Scientist: The target is a LytTr DNA-binding domain protein from Prevotellaceae, or possibly one domain of it: MENKLCFSVYGELYVVDLDRMLYFEADDHYTHVYYSSGTHFMIPFGLAKVEAALSNKGRAGDAFLRLGRKYIVNIRRVFHVNAVKQVAVLADDHGTNYTLRLPKPVLRMLMEDISGKPQITTTQS

The starting binder is a nanobody: QLQLVESGGGLVQAGGSMRLSCAASRNLHGMILGWHRQAPGKQRELVAKIIGVNERYADSVKGRFTISRDNTKNTVYLQMNSLKVEDTAVYYCAAVDLRPAKRYWGQGTQVTVSS

The predicted pose of the binder on its target:
Amino acid sequence: MENKLCFSVYGELYVVDLDRMLYFEADDHYTHVYYSSGTHFMIPFGLAKVEAALSNKGRAGDAFLRLGRKYIVNIRRVFHVNAVKQVAVLADDHGTNYTLRLPKPVLRMLMEDISGKPQITTTQS
Amino acid sequence: QLQLVESGGGLVQAGGSMRLSCAASRNLHGMILGWHRQAPGKQRELVAKIIGVNERYADSVKGRFTISRDNTKNTVYLQMNSLKVEDTAVYYCAAVDLRPAKRYWGQGTQVTVSS
């Protein structure tokens, strides 16, 4: 059916379309929602509630990884990762880049697990 | 922290099938999940992993093994078909948490494939 997160708070319903997601960003008790269209809005729920909701959405939710303390990222949308510069970069559909600052160990682990086997004949996990 | 406990190993004849399970002490959403194995006298090697919705396999098991997960049961699986003697090893479940970066290992389950 619909790949949507729904959050209810007294008299309000927030609907987040997972098919349009770039990433979520923590802001105290709020979460920034960034769509691939460039649309940005906030929801009055912390990142922990977003993570809990994603865990119940099967494969649609599984596309999202929590990276560091501040981000939940649609991993299919990551364009560039640079552990030396401590950034991961996503692009929206209009070519605007979103640069996420992340700890070097997080990015190194992400790069190791995403890259798979190199063209060299030896690989260890 | 996170505890991982493997089960389902044992003795199986070549050509047979076996399913390994890995029970986690808490929800695995947002983590990179995998299976590794270590044969006697060899280094631990990657067998399969899940990154988001993508599955990746070692060349030696591709087409024979399938990794899967069930977040509602906090469980990762490895379905092993067409088993060969060279698949004999201790199999370890792994999870990578990126908040902060930390890798967790289970204690392993023995798989022995007899000819």
């Amino acid at each position: 059916m619909e790949n949507k997160l729904c959050f209810s708070v007294y008299g309000e319903l927030y609907v987040v379309d997972l098919d349009r997601m770039l990433y979520f960003e923590a802001d105290d008790h709020y979460t920034h929602v960034y769509y691939s269209s460039g649309t940005h809005f906030m929801i009055p729920f912390g990142l922990a509630k977003v993570e809990a909701a994603l865990s119940n959405k099967g494969r649609a939710g599984d596309a999202f990884l929590r990276l560091g303390r501040k981000y939940i990222v649609n991993i299919r949308r990551v364009f560039h990762v640079n552990a030396v510069k401590q950034v991961a970069v996503l692009a929206d559909d209009h070519g605007t880049n979103y640069t996420l600052r992340l700890p070097k160990p997080v990015l190194r682990m992400l790069m190791e697990d995403i890259s798979g086997k190199p063209q060299i004949t030896t690989t260890q996990s | 922290q996170l505890q991982l406990v493997e089960s389902g190993g044992g003795l199986v004849q070549a050509g047979g099938s076996m399913r390994l399970s890995c029970a986690a002490s808490r929800n695995l959403h947002g983590m990179i999940l995998g299976w590794h194995r270590q044969a006697p006298g060899k280094q631990r090697e990657l067998v399969a992993k899940i990154i988001g919705v993508n599955e990746r396999y070692a060349d030696s098991v591709k087409g024979r093994f399938t990794i899967s997960r069930d977040n509602t049961k906090n469980t990762v699986y490895l379905q092993m078909n067409s088993l060969k003697v060279e698949d004999t090893a201790v199999y370890y479940c792994a999870a990578v948490d990126l908040r902060p970066a930390k890798r967790y290992w289970g204690q392993g389950t023995q798989v022995t494939v007899s000819s």

Where on the target does it sit?

Colleague: It covers a largely helical surface that includes target L54 and S55, the stretch from D62 to G68, and the helix carrying M109, D113 and I114. Numbering is sequential along each chain and follows no antibody scheme. All the structures and binding effects we discuss are computed, and none is measured.

Scientist: Each design is a mutation of the incumbent, the best binder so far. Can you tell me whether R56Y, in CDR2, improves or worsens binding?

Colleague: Neither; it looks neutral in the prediction. Binder R56 hydrogen-bonds to the backbone of target I114, whereas tyrosine finds no lasting partner. Elsewhere, binder H29 gains contact with target E51. The starting design remains the incumbent.

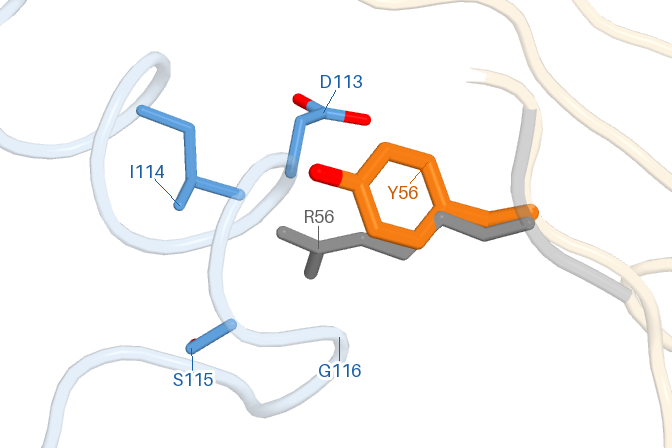
R56Y near target D113 to G116, with the old side chain gray, the new one orange and target residues blue. Only one of the repeated predictions is pictured each time, with dashes for its possible hydrogen bonds; the description keeps to bonds found in a majority of the models.

Scientist: True or false: compared with the incumbent, R56K changes binding very little.

Colleague: True, as modelled. Lysine keeps the positive charge but loses the hydrogen bond, and only grazes target I114 and G116. That suggests the arginine's bond contributes little, though nothing is gained by replacing it.

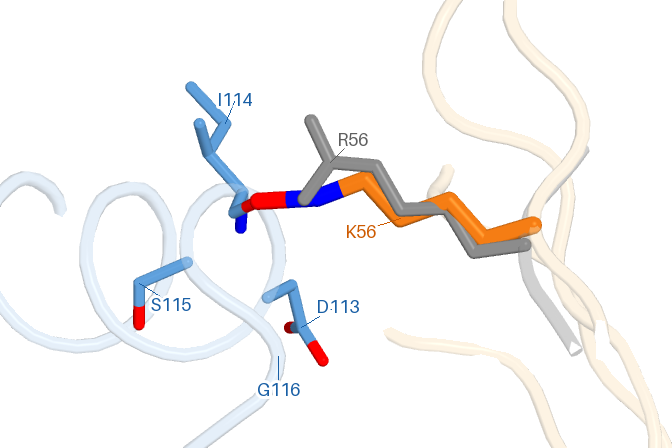
R56K beside target D113, I114, S115 and G116.

Scientist: If M31W, in CDR1, were the only difference from the incumbent, would binding remain the same?

Colleague: No, it would be expected to decrease. Binder M31 hardly reaches target L65, and the tryptophan design cannot be placed reliably on the target, so contacts don't explain the loss. Perhaps the bulky ring disturbs the loop's shape.

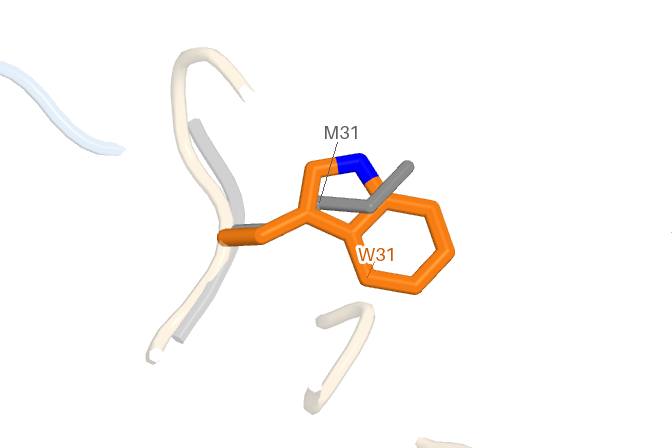
M31W, with no target residue close enough to be drawn.

Scientist: Does G30W, next door, show enhanced affinity over the incumbent?

Colleague: No, predicted affinity is greatly diminished. Binder G30 lightly brushes target E51, F64, L65 and R66, and with tryptophan no dependable arrangement emerges. Glycine has no side chain, so I infer that the loop runs too close to the target to admit a large one.

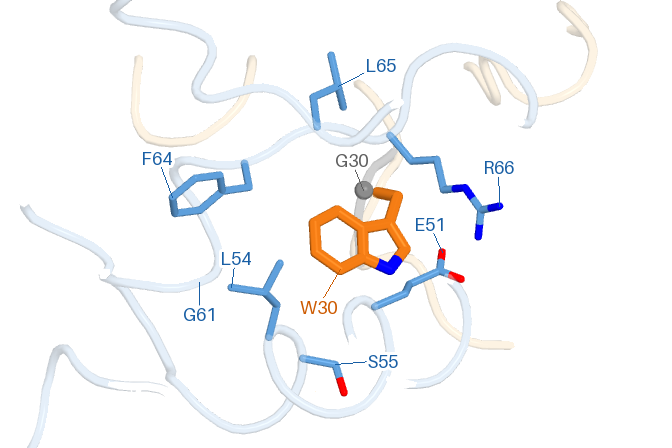
G30W among target residues including E51, F64, L65 and R66.

Scientist: Does G52N, in CDR2, improve or worsen binding?

Colleague: It worsens predicted binding. Binder G52 sits just within reach of target D62, A63, L65 and I75, while the asparagine design's placement is uncertain. The added side chain may crowd this spot, or the loop may need glycine's backbone freedom.

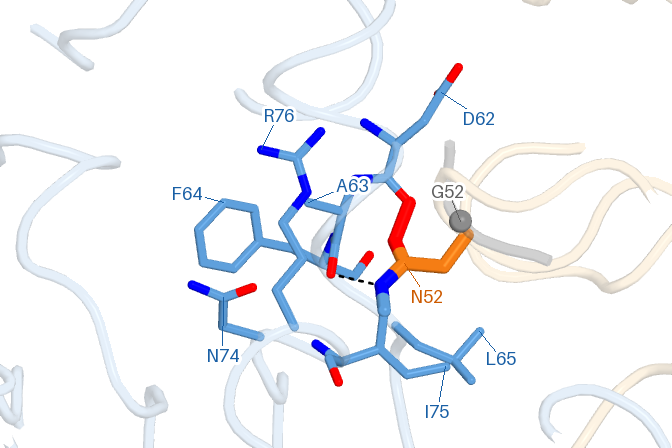
G52N with nearby target residues including D62, A63, L65 and I75.

Scientist: True or false: V53T, also in CDR2, makes very little difference.

Colleague: False; computed binding improves, and this design becomes the incumbent. Like valine, threonine rests against target R59, D62 and A63, but there is now a backbone hydrogen bond to R59. Binder I32 also picks up target L65, while binder I51 loses target D113. Threonine is valine's size with a hydroxyl in place of a methyl, which plausibly suits this charged patch.

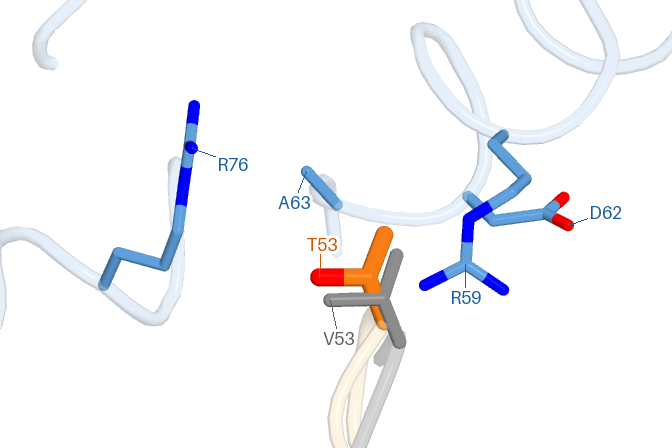
V53T beside target R59, D62, A63 and R76.

Scientist: With T53 carried forward, would binding remain the same after R56F?

Colleague: Yes, it is predicted to stay about the same, so arginine stays. Phenylalanine cannot make the hydrogen bond to target I114's backbone and holds no steady contact. The salt bridge between binder K49 and target D113 also disappears, at little apparent cost.

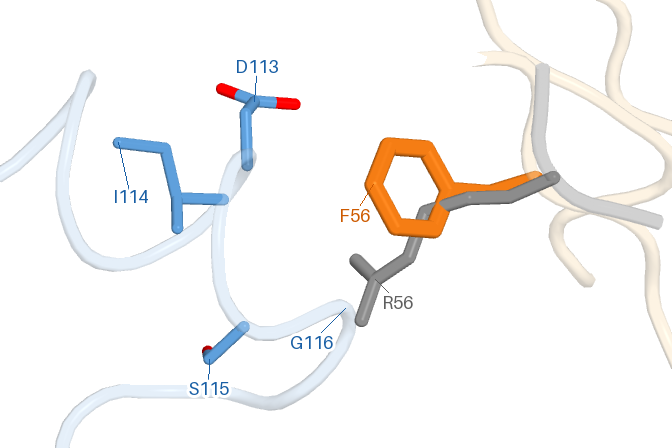
R56F near target D113, I114, S115 and G116.

Scientist: Does I51K, in CDR2, enhance affinity over the incumbent?

Colleague: No, modelled affinity falls sharply. Binder I51 lies against target I114, a hydrophobic pairing, and the lysine design has no trustworthy fit. Burying a charge among nonpolar side chains is usually costly, which is the likely problem here.

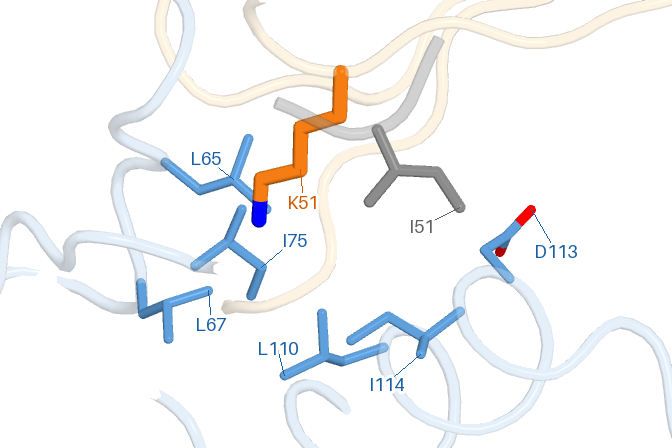
I51K laid onto the earlier design's pose, near target L65, L67, I75, L110, D113 and I114.

Scientist: In CDR3, can you tell me whether L98E helps or hurts?

Colleague: It hurts predicted binding badly. Binder L98 nestles among target L67, V106, M109 and L110, and its backbone hydrogen-bonds to that of target G68. With glutamate, the complex is too uncertain to read. A carboxylate would presumably shed water to enter this oily pocket and get little in return.

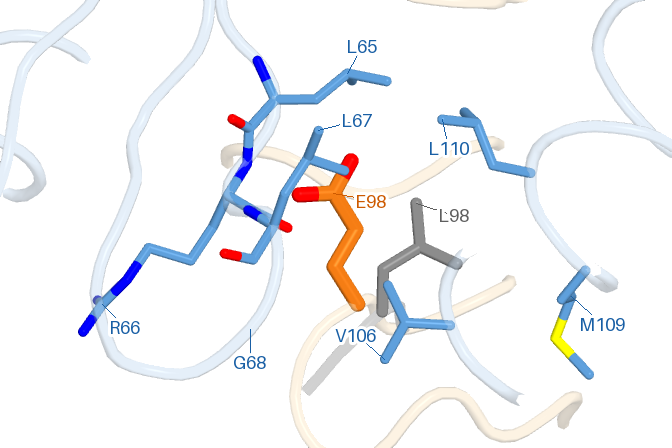
L98E laid onto the earlier design's pose, with target residues including L67, G68, V106, M109 and L110.

Scientist: True or false: R103Y, further along CDR3, leaves binding nearly unchanged.

Colleague: False; computed binding deteriorates severely. Binder R103 forms a salt bridge with target D113, which uncharged tyrosine cannot reproduce. The new design has no reliable placement, but losing that charge pair is a reasonable explanation.

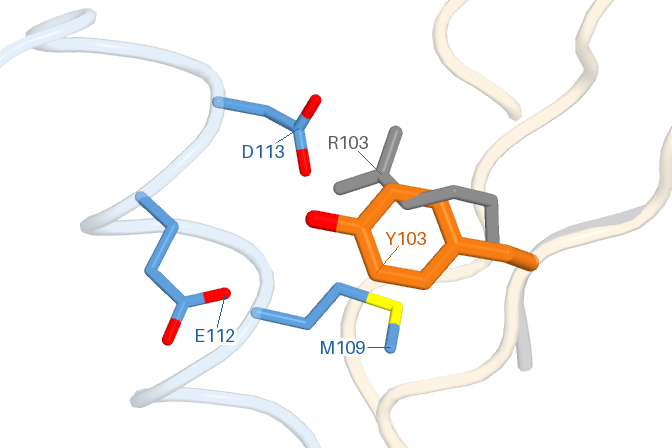
R103Y laid onto the earlier design's pose, beside target M109, E112 and D113.

Scientist: If H29F, in CDR1, were the only difference from the incumbent, would binding stay the same?

Colleague: No, it is predicted to increase greatly, making this the new incumbent. Histidine contacts target E51, L54, S55 and F64, with hydrogen bonds to E51 and the backbone of G61. Phenylalanine gives up those bonds, keeps the four packing partners and also reaches target I72. Binder T53 loses its bond to target R59 as well. Apparently a nonpolar ring against leucine, phenylalanine and isoleucine is worth more than those hydrogen bonds.

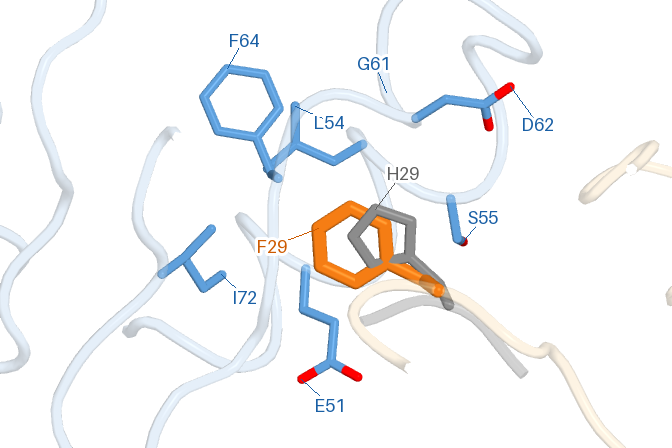
H29F among target residues including E51, L54, S55, F64 and I72.

Scientist: With F29 and T53 both in place, does R56K show enhanced affinity?

Colleague: No, predicted affinity is comparable, and the incumbent stands. Here arginine hydrogen-bonds to the backbones of target I114 and S115 and leans on I114. Lysine retains only the bond to I114, again suggesting that this position's contacts matter little.

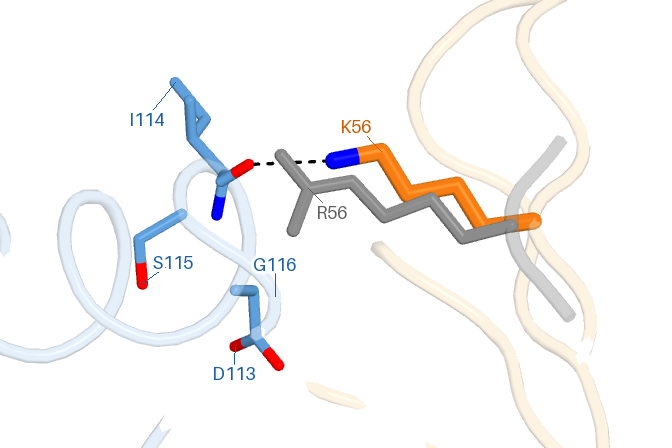
R56K alongside target D113, I114, S115 and G116.

Scientist: And does I51K improve or worsen binding in this background?

Colleague: It worsens it greatly in the prediction. Isoleucine still touches target I114, and the lysine design again lacks a credible arrangement. The gain from binder F29 does not seem to offset a charge at this nonpolar spot.

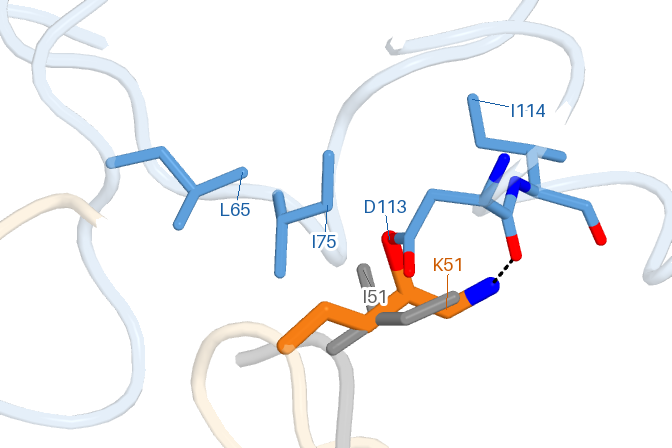
I51K near target L65, I75, D113 and I114.

Scientist: True or false: compared with the incumbent, G30P changes binding very little.

Colleague: False; modelled binding deteriorates steeply. In this incumbent, binder G30 makes a backbone-to-backbone hydrogen bond with target R66. Proline, which has no backbone NH, loses that bond and presses on target E51, L65 and R66. Meanwhile binder F29 loses target F64 and I72. As with tryptophan, a side chain here probably prevents the loop from seating closely.

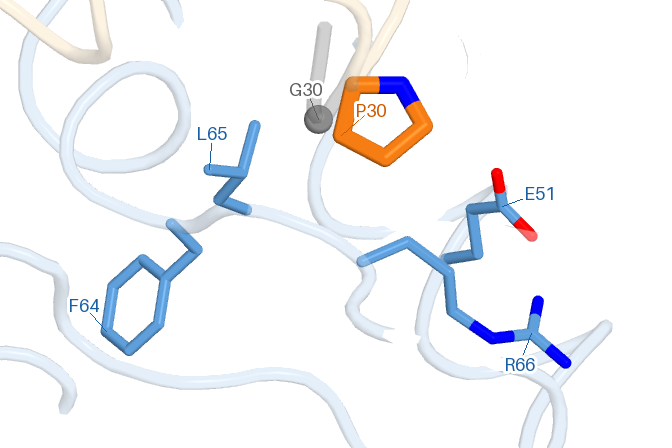
G30P beside target E51, F64, L65 and R66.

Scientist: Would binding remain the same with P100I, in CDR3, as the only change?

Colleague: No, it is expected to increase, and this design takes over as incumbent. The contacts don't show why. Proline only skims target R69, and isoleucine has no consistent partner. Binder R99 even loses a salt bridge to target E51, and binder A101 loses target M109. Removing proline might relax the loop, but that is conjecture.

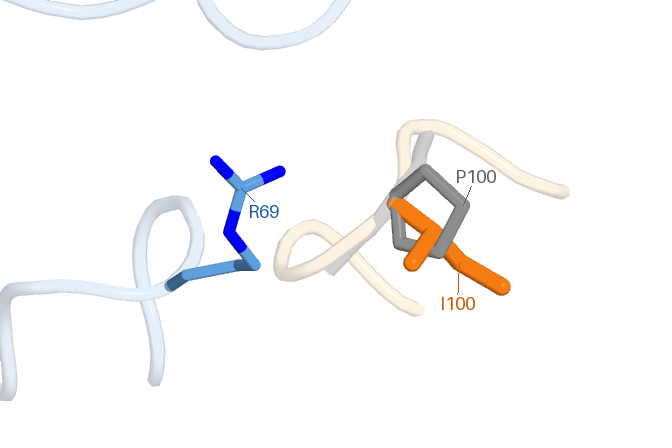
P100I near target R69.

Scientist: Keeping I100, does I51M show enhanced affinity over the incumbent?

Colleague: No, computed affinity is diminished. Methionine keeps isoleucine's contact with target I114 and adds L65 and D113. Binder R103 gains a salt bridge to target E112, while binder R56 stops leaning on I114. Touching more residues need not mean fitting better: the stiffer, branched isoleucine may suit this space more than flexible methionine or lysine.

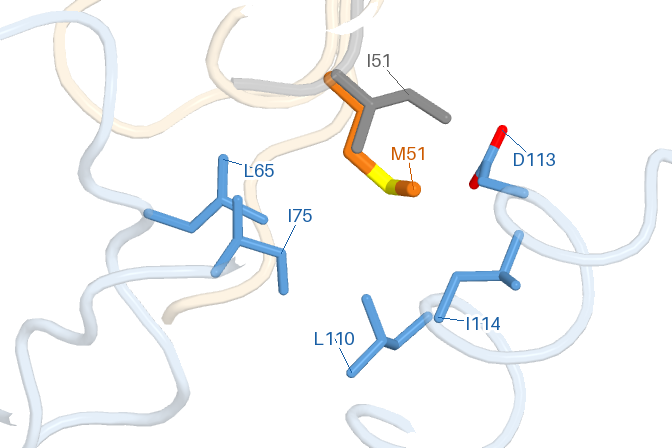
I51M among target L65, I75, L110, D113 and I114.

Scientist: Can you tell me whether I32L, in CDR1, improves or worsens binding?

Colleague: It worsens it, as modelled. Both isomers lie against target L65 and D113. With leucine, however, binder K49 loses its salt bridge to D113 and binder R56 its packing against target I114. Similar losses are tolerated in the position 56 designs, so I suspect the altered branching itself fits less well.

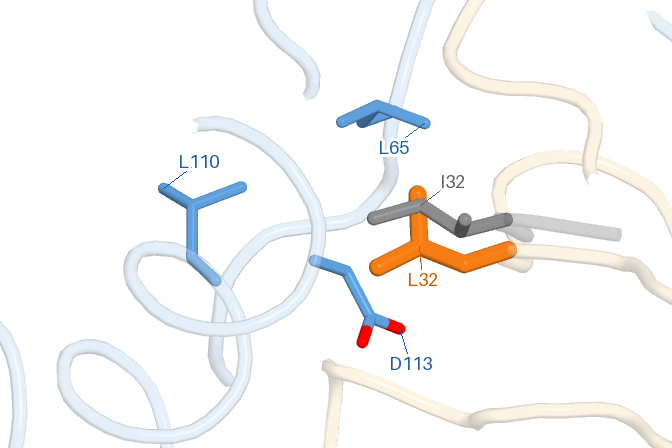
I32L beside target L65, L110 and D113.

Scientist: True or false: R99V, in CDR3, has very little effect on binding.

Colleague: True, according to the prediction, so the incumbent is kept. Both side chains contact target R66, G68 and R69. Valine removes a positive charge close to target R66, and binder R103 gains a salt bridge to target E112. Since no clear benefit follows, the repulsion may be mild.

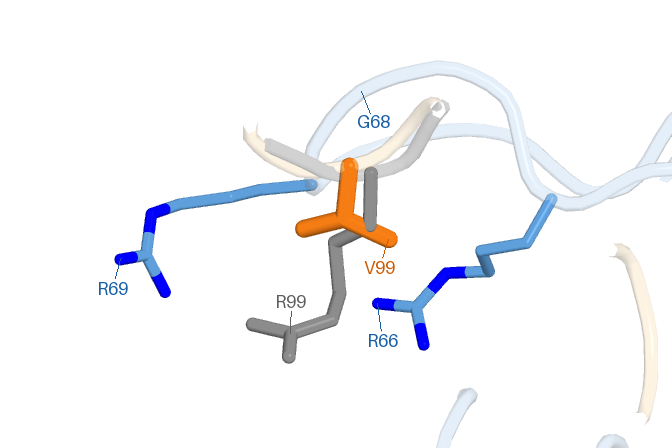
R99V near target R66, G68 and R69.

Scientist: Which design is best overall?

Colleague: The one carrying H29F, V53T and P100I. It is predicted to bind far better than the start, and its interface is modelled with confidence. Its sequence is: QLQLVESGGGLVQAGGSMRLSCAASRNLFGMILGWHRQAPGKQRELVAKIIGTNERYADSVKGRFTISRDNTKNTVYLQMNSLKVEDTAVYYCAAVDLRIAKRYWGQGTQVTVSS

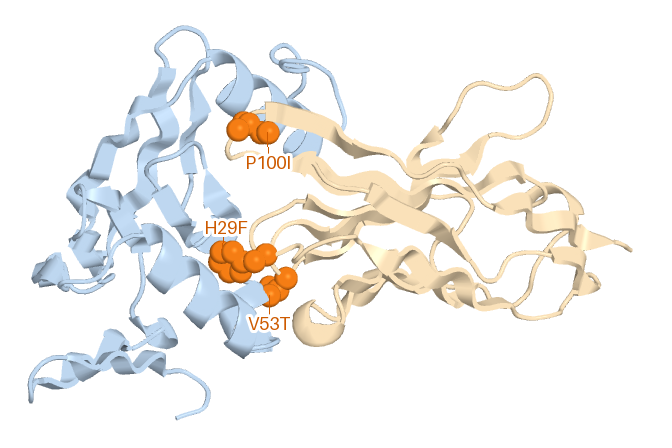
The whole final complex, target pale blue and binder pale orange, with the side chains from H29F, V53T and P100I as orange spheres.

Scientist: So what does this target want from a binder?

Colleague: The predictions favor well-fitted hydrophobic side chains in all three loops. Binder F29 supplies an aromatic ring to target L54, F64 and I72. Binder I32 and I51 meet target L65 and I114 respectively, and binder L98 sits among target L67, M109 and L110. Backbone hydrogen bonds join binder G30 to target R66 and binder L98 to target G68.

Around these, they favor polar partners for the target's charges. Binder R103 and K49 pair with target D113, and binder T53 offers a small polar group that hydrogen-bonds to target R76 in the final design. The binder's framework residues R69 and N71 engage target D62, though no mutation tests them. Isoleucine is preferred to proline at binder position 100 for unclear reasons, while positions 56 and 99 tolerate the replacements tried.

On the binder, the predictions argue against a charge at 51 or 98, replacing glycine at 30 or 52, tryptophan at 31, and giving up arginine for tyrosine at 103. Even conservative swaps of the isoleucines at 32 and 51 lower predicted binding, so shape appears to matter there as well as hydrophobicity.